# Designing a nanobody against an E. coli alpha/beta hydrolase

The target is an alpha/beta hydrolase from Escherichia coli, possibly a single domain of it: YIRRSVYAYDKWHLQRHRIGVLGFSAGGHIASTFVNQICDFKRSSDSKEQEIFAIPDFVGLIYPVISMKDDVTHPGSRKQLLGDNSTSENIIQYSADLNVTSCFPPVFLLHCCDDDLVSIENSLLMYRGLIEKGVSAEMHLYEKGGHGFSIQWATDLSVGGWIKLFMDWMYSHGFK

The starting nanobody, numbered sequentially along its chain: EVQLVESGGGLVQAGGSLRLSCVASGILIGFNAMAWYRQPPGNERDWVATIFGGLTKYADSVKGRFTVSRDNAKNTLYLQMNSLEPEDTATYYCWDYKFQIWGQGTLVTVSS

Backbone model:
């Protein structure tokens, strides 16, 4: 299992739902893999089964783990997920960027280039995968900020304003 | 190679219990959406239960009697079937939504 840093925005209403998923670090891999698997689930041709999971209306991926490939992955996250099952097949199937389909909802990506824990390549690969499938994606890259600043403002860095940018992006897509 | 193998089926009297197992090889199941289906004799496959992460959902016909679970250390999906009825007689299959594969099935026969 993986220790997760996942924040989910759920708006509870009696008959109306708008749902976003926000994933940080390893939680980004959980969030993006969750969406890919819901999309796979909805493509099932054998569906006498009822629809049981909704696709999120949007996804935020903040300094996310995405790829399980040797030269990109966060080794700790891959070991937790794949352990001794690091076959080429498992690496491909659990690299979220390689499994994006056009079903994926709009995505907000954020990463700092000085992140020594989770390489910025994770966000670059995810953005490429999203764009290649025609998925709406916005990506913000910053020179400084490191890893793990979460939802707190980084006082003296440009990345410190990211929550406002995320909220503005949500409004531009009609999310609240 | 990627495969799912079901086991634990057999003959049981009405009101009895069985636990089915689905052992995966070549894939890790702990994060995948997976399901149990059943095919009664001469009928189509029917959805029984789905597990995705920690969330579970059941067909109305089995709610309260069946429980789906998994053991990530053993890479195994389970179906605990209690209060079995003759209409539960079927071949039971596990299904992985990510890899879109079926197991070979295990027969459950519930006698009246």
């Amino acid at each position: 299992y993986i220790r997760r840093s996942v924040y989910a925005y759920d708006k509870w209403h009696l008959q109306r739902h708008r749902i976003g998923v926000l994933g940080f670090s390893a939680g980004g891999h959980i969030a993006s893999t969750f969406v890919n698997q819901i999309c796979d689930f909805k493509r099932s041709s054998d569906s006498k089964e009822q629809e049981i999971f909704a696709i999120p209306d949007f996804v935020g991926l903040i300094y996310p783990v995405i790829s399980m490939k040797d030269d990109v992955t966060h080794p700790g996250s891959r070991k937790q997920l794949l352990g001794d099952n690091s076959t080429s097949e498992n690496i491909i199937q659990y690299s979220a960027d390689l499994n994006v389909t056009s079903c994926f909802p709009p995505v907000f990506l954020l990463h700092c280039c000085d992140d020594d824990l989770v390489s910025i390549e994770n966000s670059l690969l995810m953005y490429r995968g999203l764009i290649e499938k025609g998925v709406s994606a916005e990506m913000h890259l910053y020179e400084k900020g490191g890893h793990g600043f979460s939802i707190q403002w980084a006082t003296d860095l440009s990345v410190g304003g990211w929550i406002k940018l995320f909220m503005d992006w949500m409004y531009s897509h009609g999310f609240k | 190679e990627v495969q799912l193998v079901e086991s634990g089926g057999g003959l049981v009297q009405a009101g009895g219990s069985l636990r089915l197992s689905c052992v995966a090889s070549g894939i890790l199941i702990g994060f995948n959406a997976m399901a149990w289906y059943r095919q009664p004799p001469g009928n189509e496959r029917d959805w029984v239960a789905t597990i995705f992460g920690g969330l579970t959902k059941y067909a109305d016909s089995v709610k309260g009697r069946f429980t789906v679970s998994r053991d990530n250390a053993k890479n195994t999906l389970y179906l605990q079937m209690n209060s079995l009825e003759p209409e539960d007689t079927a071949t039971y299959y596990c299904w992985d939504y990510k890899f879109q594969i079926w197991g070979q099935g295990t027969l459950v026969t519930v006698s009246s």

All structures and binding outcomes here are computed by a structure prediction model, with none measured in an assay.

## The CDR1 and CDR3 loops

What does Tyr97Trp do in the binder's CDR3? The variant is predicted to bind worse than its parent, the starting design. Tyr97 rests against the target's Phe41 and hydrogen bonds to its Glu49. With tryptophan, the model cannot place the nanobody reliably, perhaps because the larger ring does not fit.

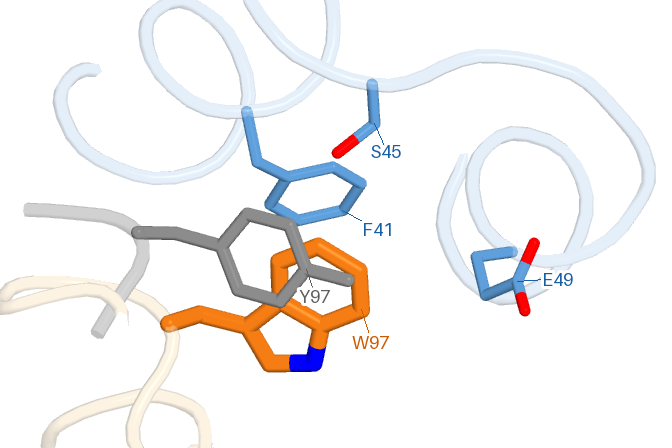
Tyr97Trp near the target's Phe41, Ser45 and Glu49, with the old side chain in gray, the new one in orange and target residues in blue. Each close-up shows one of several predicted models, with close polar atoms joined by dashes; the discussion ignores those that don't recur across predictions.

Does Ile27Val in CDR1 make a difference? Predicted binding stays about the same. Isoleucine only grazes the target's Asn90, and valine grazes its Glu89 and Asn90, so there is probably little to lose by trimming a carbon.

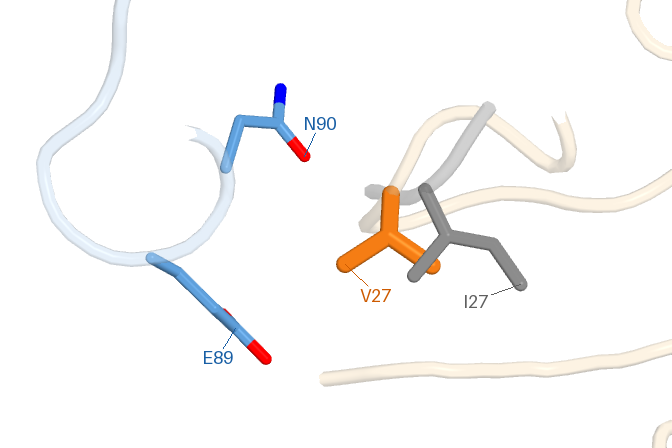
Ile27Val beside the target's Glu89 and Asn90.

How do Asn32Asp in CDR1 and Phe99Asp in CDR3 fare together? The pair is predicted to bind worse. In the parent, Asn32 hydrogen bonds to the target's Gln37 and Tyr94, while Phe99 lies against its Gln93. The variant has no dependable docking position. Burying new negative charge may be costly, but neither substitution can be singled out.

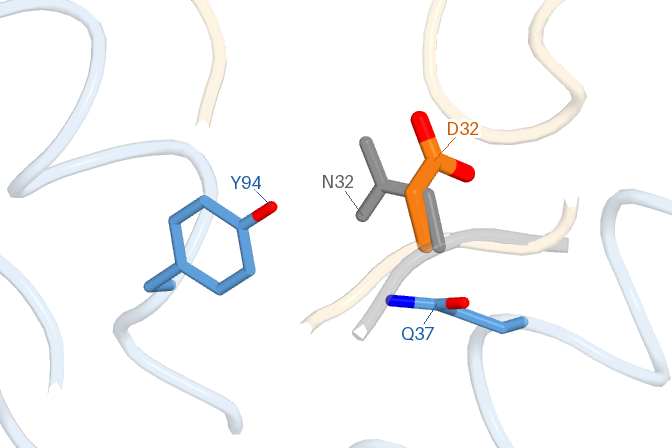
Asn32Asp, with the variant laid onto the parent's pose, near the target's Gln37 and Tyr94.

What about Gln100Glu in CDR3? This variant is predicted to bind better and becomes the parent. Glutamine only brushes the target's Arg43, whereas glutamate forms a salt bridge with it and packs against the target's Ser44. Nearby, the binder's Tyr97 gains a backbone hydrogen bond to Ser44, and its Lys98 shifts from the target's Gln93 to Asp40. A similar shape with a complementary charge seems to settle the loop against this helix.

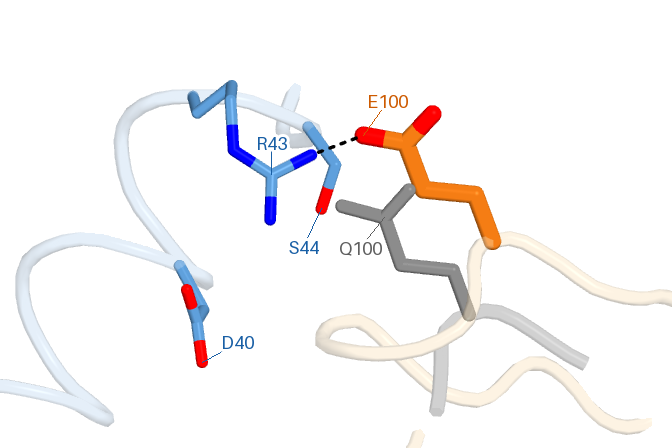
Gln100Glu with the target's Asp40, Arg43 and Ser44.

## The hydrophobic patch and its surroundings

What happens with Phe52Ile in CDR2? The variant is predicted to bind far better, and it is carried forward. Phenylalanine sits among the target's Phe34, Gln37, Ile38 and Phe53. Isoleucine keeps these contacts and adds the target's Phe41, while the binder's Thr50 and Ala33 gain packing of their own.

The compact, branched side chain probably lets the surfaces nest more closely. That appears to outweigh the hydrogen bonds lost from the binder's Trp47 and Tyr97 to the target's Glu49, and from its Asn32 to the target's Gln93.

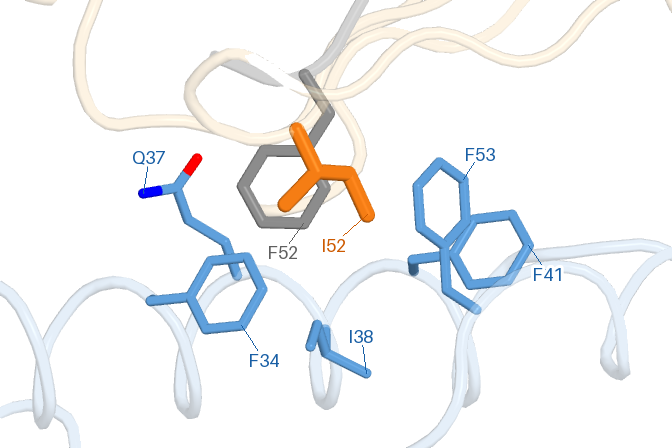
Phe52Ile among the target's Phe34, Gln37, Ile38, Phe41 and Phe53.

How does the design respond to Asn32His in CDR1 with Lys98Arg in CDR3? Together they are predicted to bind better, giving a new parent. Asn32 by now only skims the target's Gln37 and Tyr94, but histidine both packs on Tyr94 and hydrogen bonds to it. Arginine gives up lysine's hydrogen bond to the target's Asn99, keeps the backbone bond to its Arg43 and adds a salt bridge with its Asp40. Either substitution, or both, could account for the gain.

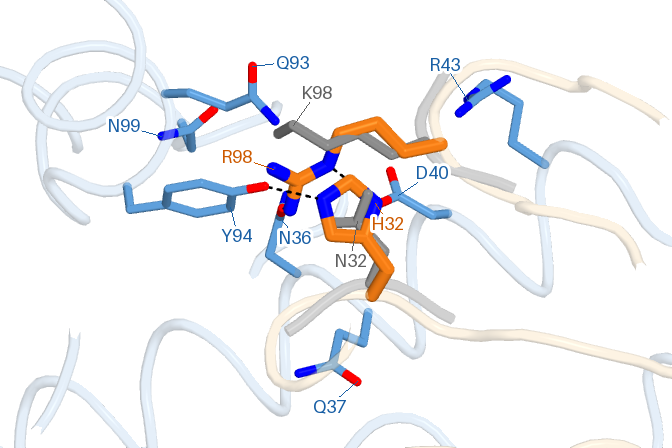
Lys98Arg and Asn32His near the target's Gln37, Asp40, Arg43, Tyr94 and Asn99.

Do Ile29Leu in CDR1 and Thr50Ile in CDR2 change anything? Binding is predicted to be much the same, so the parent stays. Neither residue at binder position 29 makes lasting contact with the target. Isoleucine at 50 meets the target's Phe41 and Phe53 just as threonine does, so the greasier side chain finds no new partner.

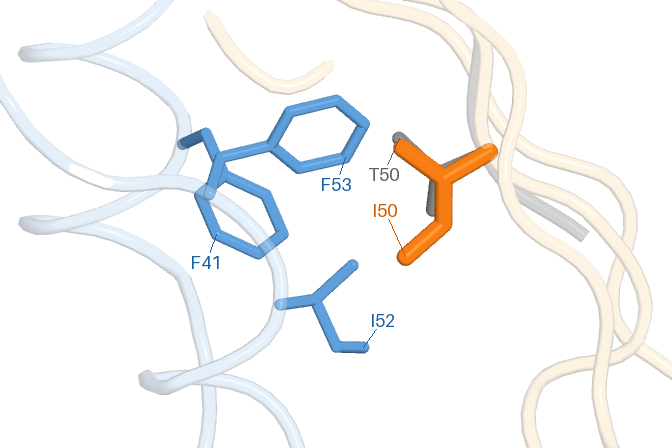
Thr50Ile against the target's Phe41, Ile52 and Phe53.

What does shortening a CDR2 side chain with Lys57Ala do? The prediction hardly moves. Alanine still touches the target's Ile52 and Phe53, which suggests that the base of the side chain supplies the contact and the charged tip adds little.

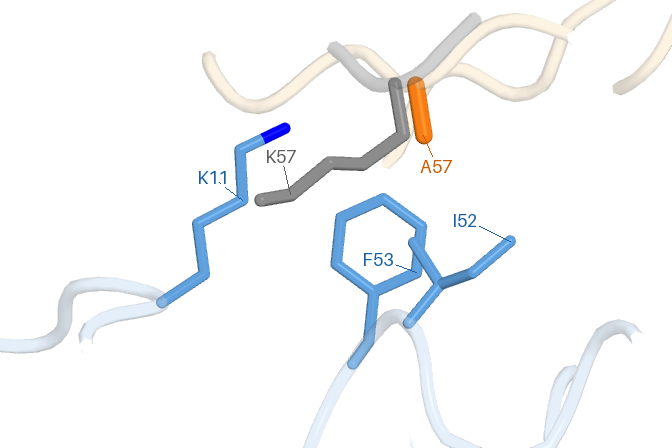
Lys57Ala near the target's Lys11, Ile52 and Phe53.

And Leu55Tyr, in the same loop? It is predicted to bind about as well as the parent. Leucine and tyrosine both lie against the target's Phe34 and Phe53, and either seems to offer enough nonpolar surface for these rings.

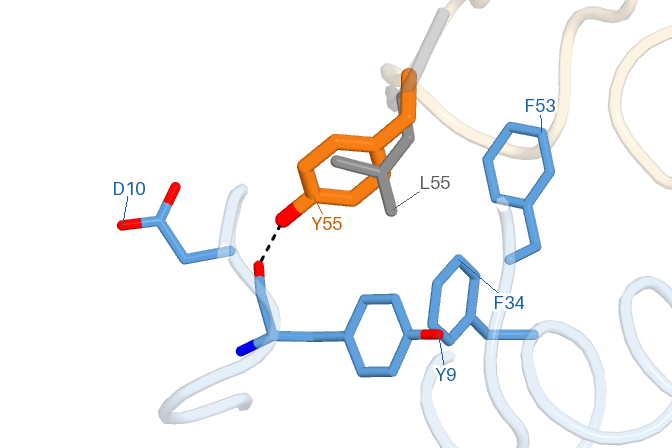
Leu55Tyr with the target's Tyr9, Asp10, Phe34 and Phe53.

## The middle of CDR1

What comes of adding a side chain with Gly30Met? Predicted binding is essentially unchanged. Glycine has only glancing contact with the target's Gln37, and methionine adds an equally faint touch on its Leu81. The binder's Tyr97 loses a backbone hydrogen bond to the target's Arg43, at no evident net cost.

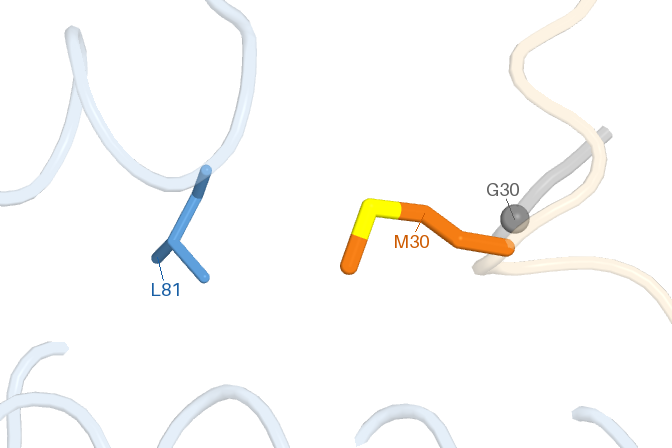
Gly30Met beside the target's Leu81.

What if Gly30Met and Leu55Tyr are combined? The variant is again predicted to match the parent, and neither substitution is kept. Methionine still just brushes the target's Gln37 and Leu81, and tyrosine covers its Phe34 and Phe53 as leucine does.

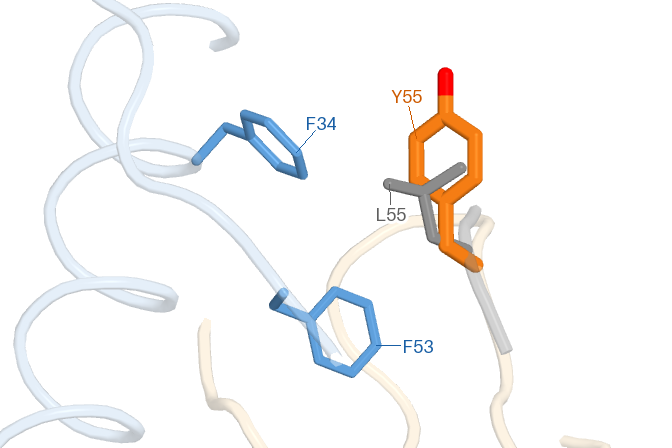
Leu55Tyr in the combined variant, with the target's Phe34 and Phe53.

How does Phe31Asn fare? It is predicted to bind far worse. The phenyl ring nestles among the target's His29, Thr33, Leu81, Leu82 and Tyr94, and asparagine replaces all that packing with a hydrogen bond to Thr33. The binder's Leu28 also loses its packing on Tyr94, and its His32 and Gly53 lose hydrogen bonds. Fresh contacts from the binder's Ile27 do not compensate, suggesting that the ring anchors the loop.

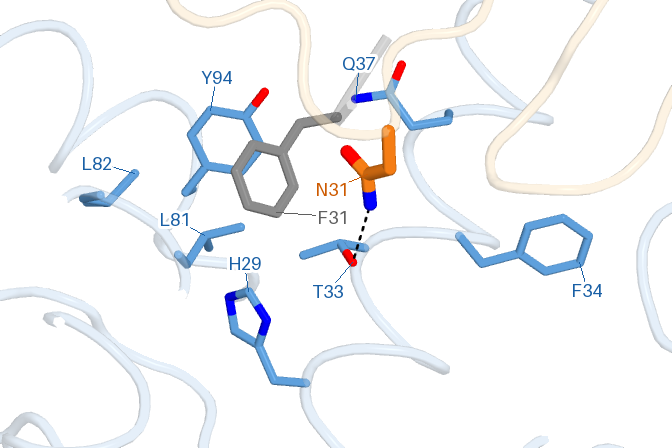
Phe31Asn among the target's His29, Thr33, Leu81, Leu82 and Tyr94.

## CDR3 along the target's Asp40 to Ser44

What happens when Tyr97Ala removes a ring from CDR3? Binding is predicted to stay about level. Alanine still packs on the target's Asp40 and Phe41 and keeps the backbone hydrogen bond to its Ser44, though not the one to Arg43. The binder's Trp95 gains contact with Phe41 and Ser44, perhaps covering for the missing ring.

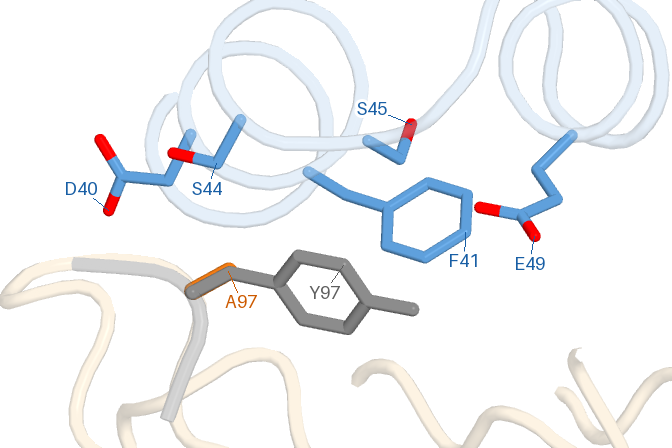
Tyr97Ala near the target's Asp40, Phe41, Ser44 and Glu49.

Does Glu100Asp alter the picture? The variant is predicted to bind much like the parent. The shorter acid keeps a hydrogen bond to the target's Ser44 but loses the packing there and the salt bridge with its Arg43. That bridge thus appears dispensable in this parent, although the negative charge may still help from a distance.

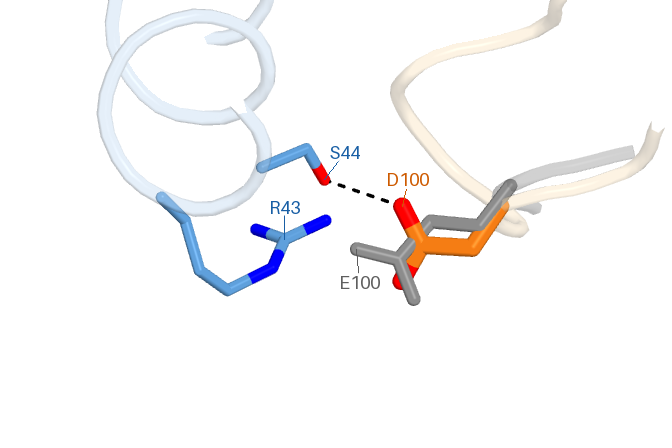
Glu100Asp with the target's Arg43 and Ser44.

What about Arg98Asn? Predicted binding gets worse. Asparagine hydrogen bonds to the target's Asp40 and Gln93 and retains the backbone bond to its Arg43, but a neutral amide cannot form the salt bridge with Asp40. A long, positively charged side chain likely suits this spot better.

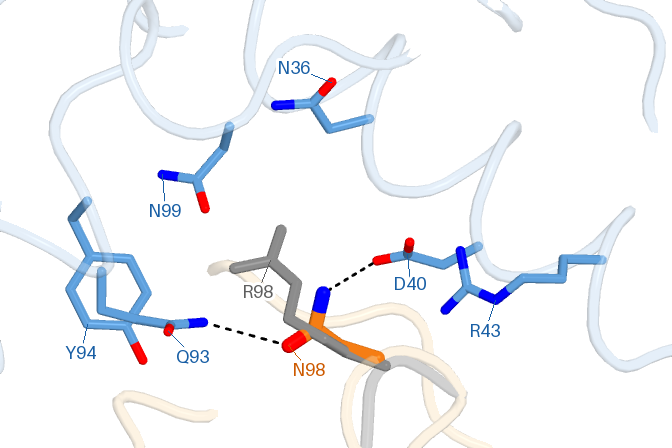
Arg98Asn near the target's Asp40, Arg43 and Gln93.

## Around the target's Gln37, Tyr94 and Phe53

What does Ala33Asp do in CDR1? The variant is predicted to bind far worse. Alanine's methyl group sits against the target's Gln37, and with aspartate the model finds no convincing arrangement of the complex. A larger, charged group may be hard to bury here, especially near the target's own Asp40.

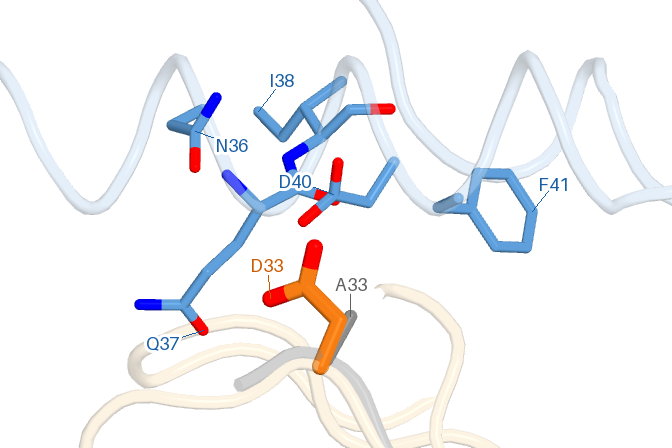
Ala33Asp, with the variant laid onto the parent's pose, near the target's Gln37, Asp40 and Phe41.

How does Ile27Tyr fare in the same loop? It is predicted to bind worse. Isoleucine lightly touches the target's Gln93 and Tyr94, whereas tyrosine makes no sustained contact, and the binder's His32 loses its hydrogen bond to Tyr94. Since valine was tolerated earlier, the bulky ring may be disturbing the loop's shape.

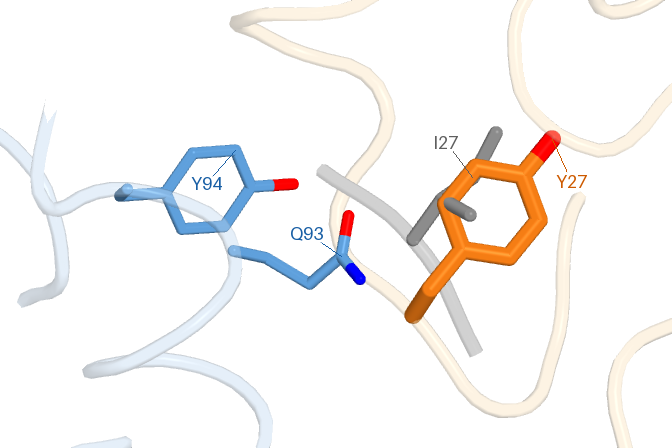
Ile27Tyr near the target's Gln93 and Tyr94.

What follows from pairing Leu55Pro in CDR2 with Tyr97His in CDR3? The combination is predicted to bind worse, and the parent stands. Proline keeps contact with the target's Phe34 but loses its Phe53. Histidine preserves most of tyrosine's contacts, trading packing on the target's Ser44 for another hydrogen bond to it. Elsewhere, the binder's His32 lets go of the target's Tyr94, and its Glu100 loses the hydrogen bond to Ser44. Proline may strain its loop, but neither substitution is tested alone.

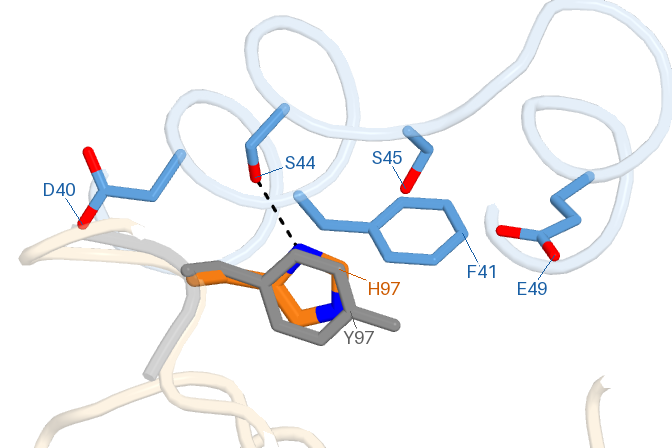
Tyr97His with the target's Asp40, Phe41, Ser44 and Glu49.

## What this target wants from a binder

The best design carries Asn32His, Phe52Ile, Lys98Arg and Gln100Glu, and is predicted to bind far better than the start, with a confidently modelled interface.

Its sequence: EVQLVESGGGLVQAGGSLRLSCVASGILIGFHAMAWYRQPPGNERDWVATIIGGLTKYADSVKGRFTVSRDNAKNTLYLQMNSLEPEDTATYYCWDYRFEIWGQGTLVTVSS

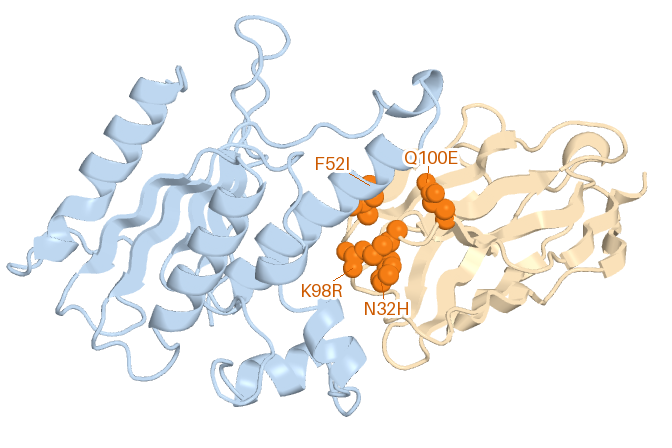
The final complex, with the target in pale blue, the binder in pale orange and side chains that differ from the start as orange spheres.

The predictions favor hydrophobic anchors that fit closely. At binder position 31, phenylalanine fills the site around the target's Leu81, Leu82 and Tyr94, with the binder's Leu28 packing alongside. At binder position 52, isoleucine suits the target's Phe34, Ile38, Phe41 and Phe53 far better than phenylalanine does. Between them, the models favor a small, uncharged residue at 33, facing the target's Gln37.

Along CDR3, they favor complementary charges: arginine at 98 for the target's Asp40, and either acid at 100 near its Arg43 and Ser44. Histidine at binder position 32 pairs with the target's Tyr94, though its benefit is never separated from that of Arg98.

Binder positions 29, 30, 50, 55, 57 and 97 each tolerate some change, without a predicted gain. The predictions argue against a small polar residue at 31, an acid at 33, a neutral amide at 98, tyrosine at 27 and, in the starting design at least, tryptophan at 97. Aspartates at 32 and 99, and Pro55 with His97, are disfavored as pairs.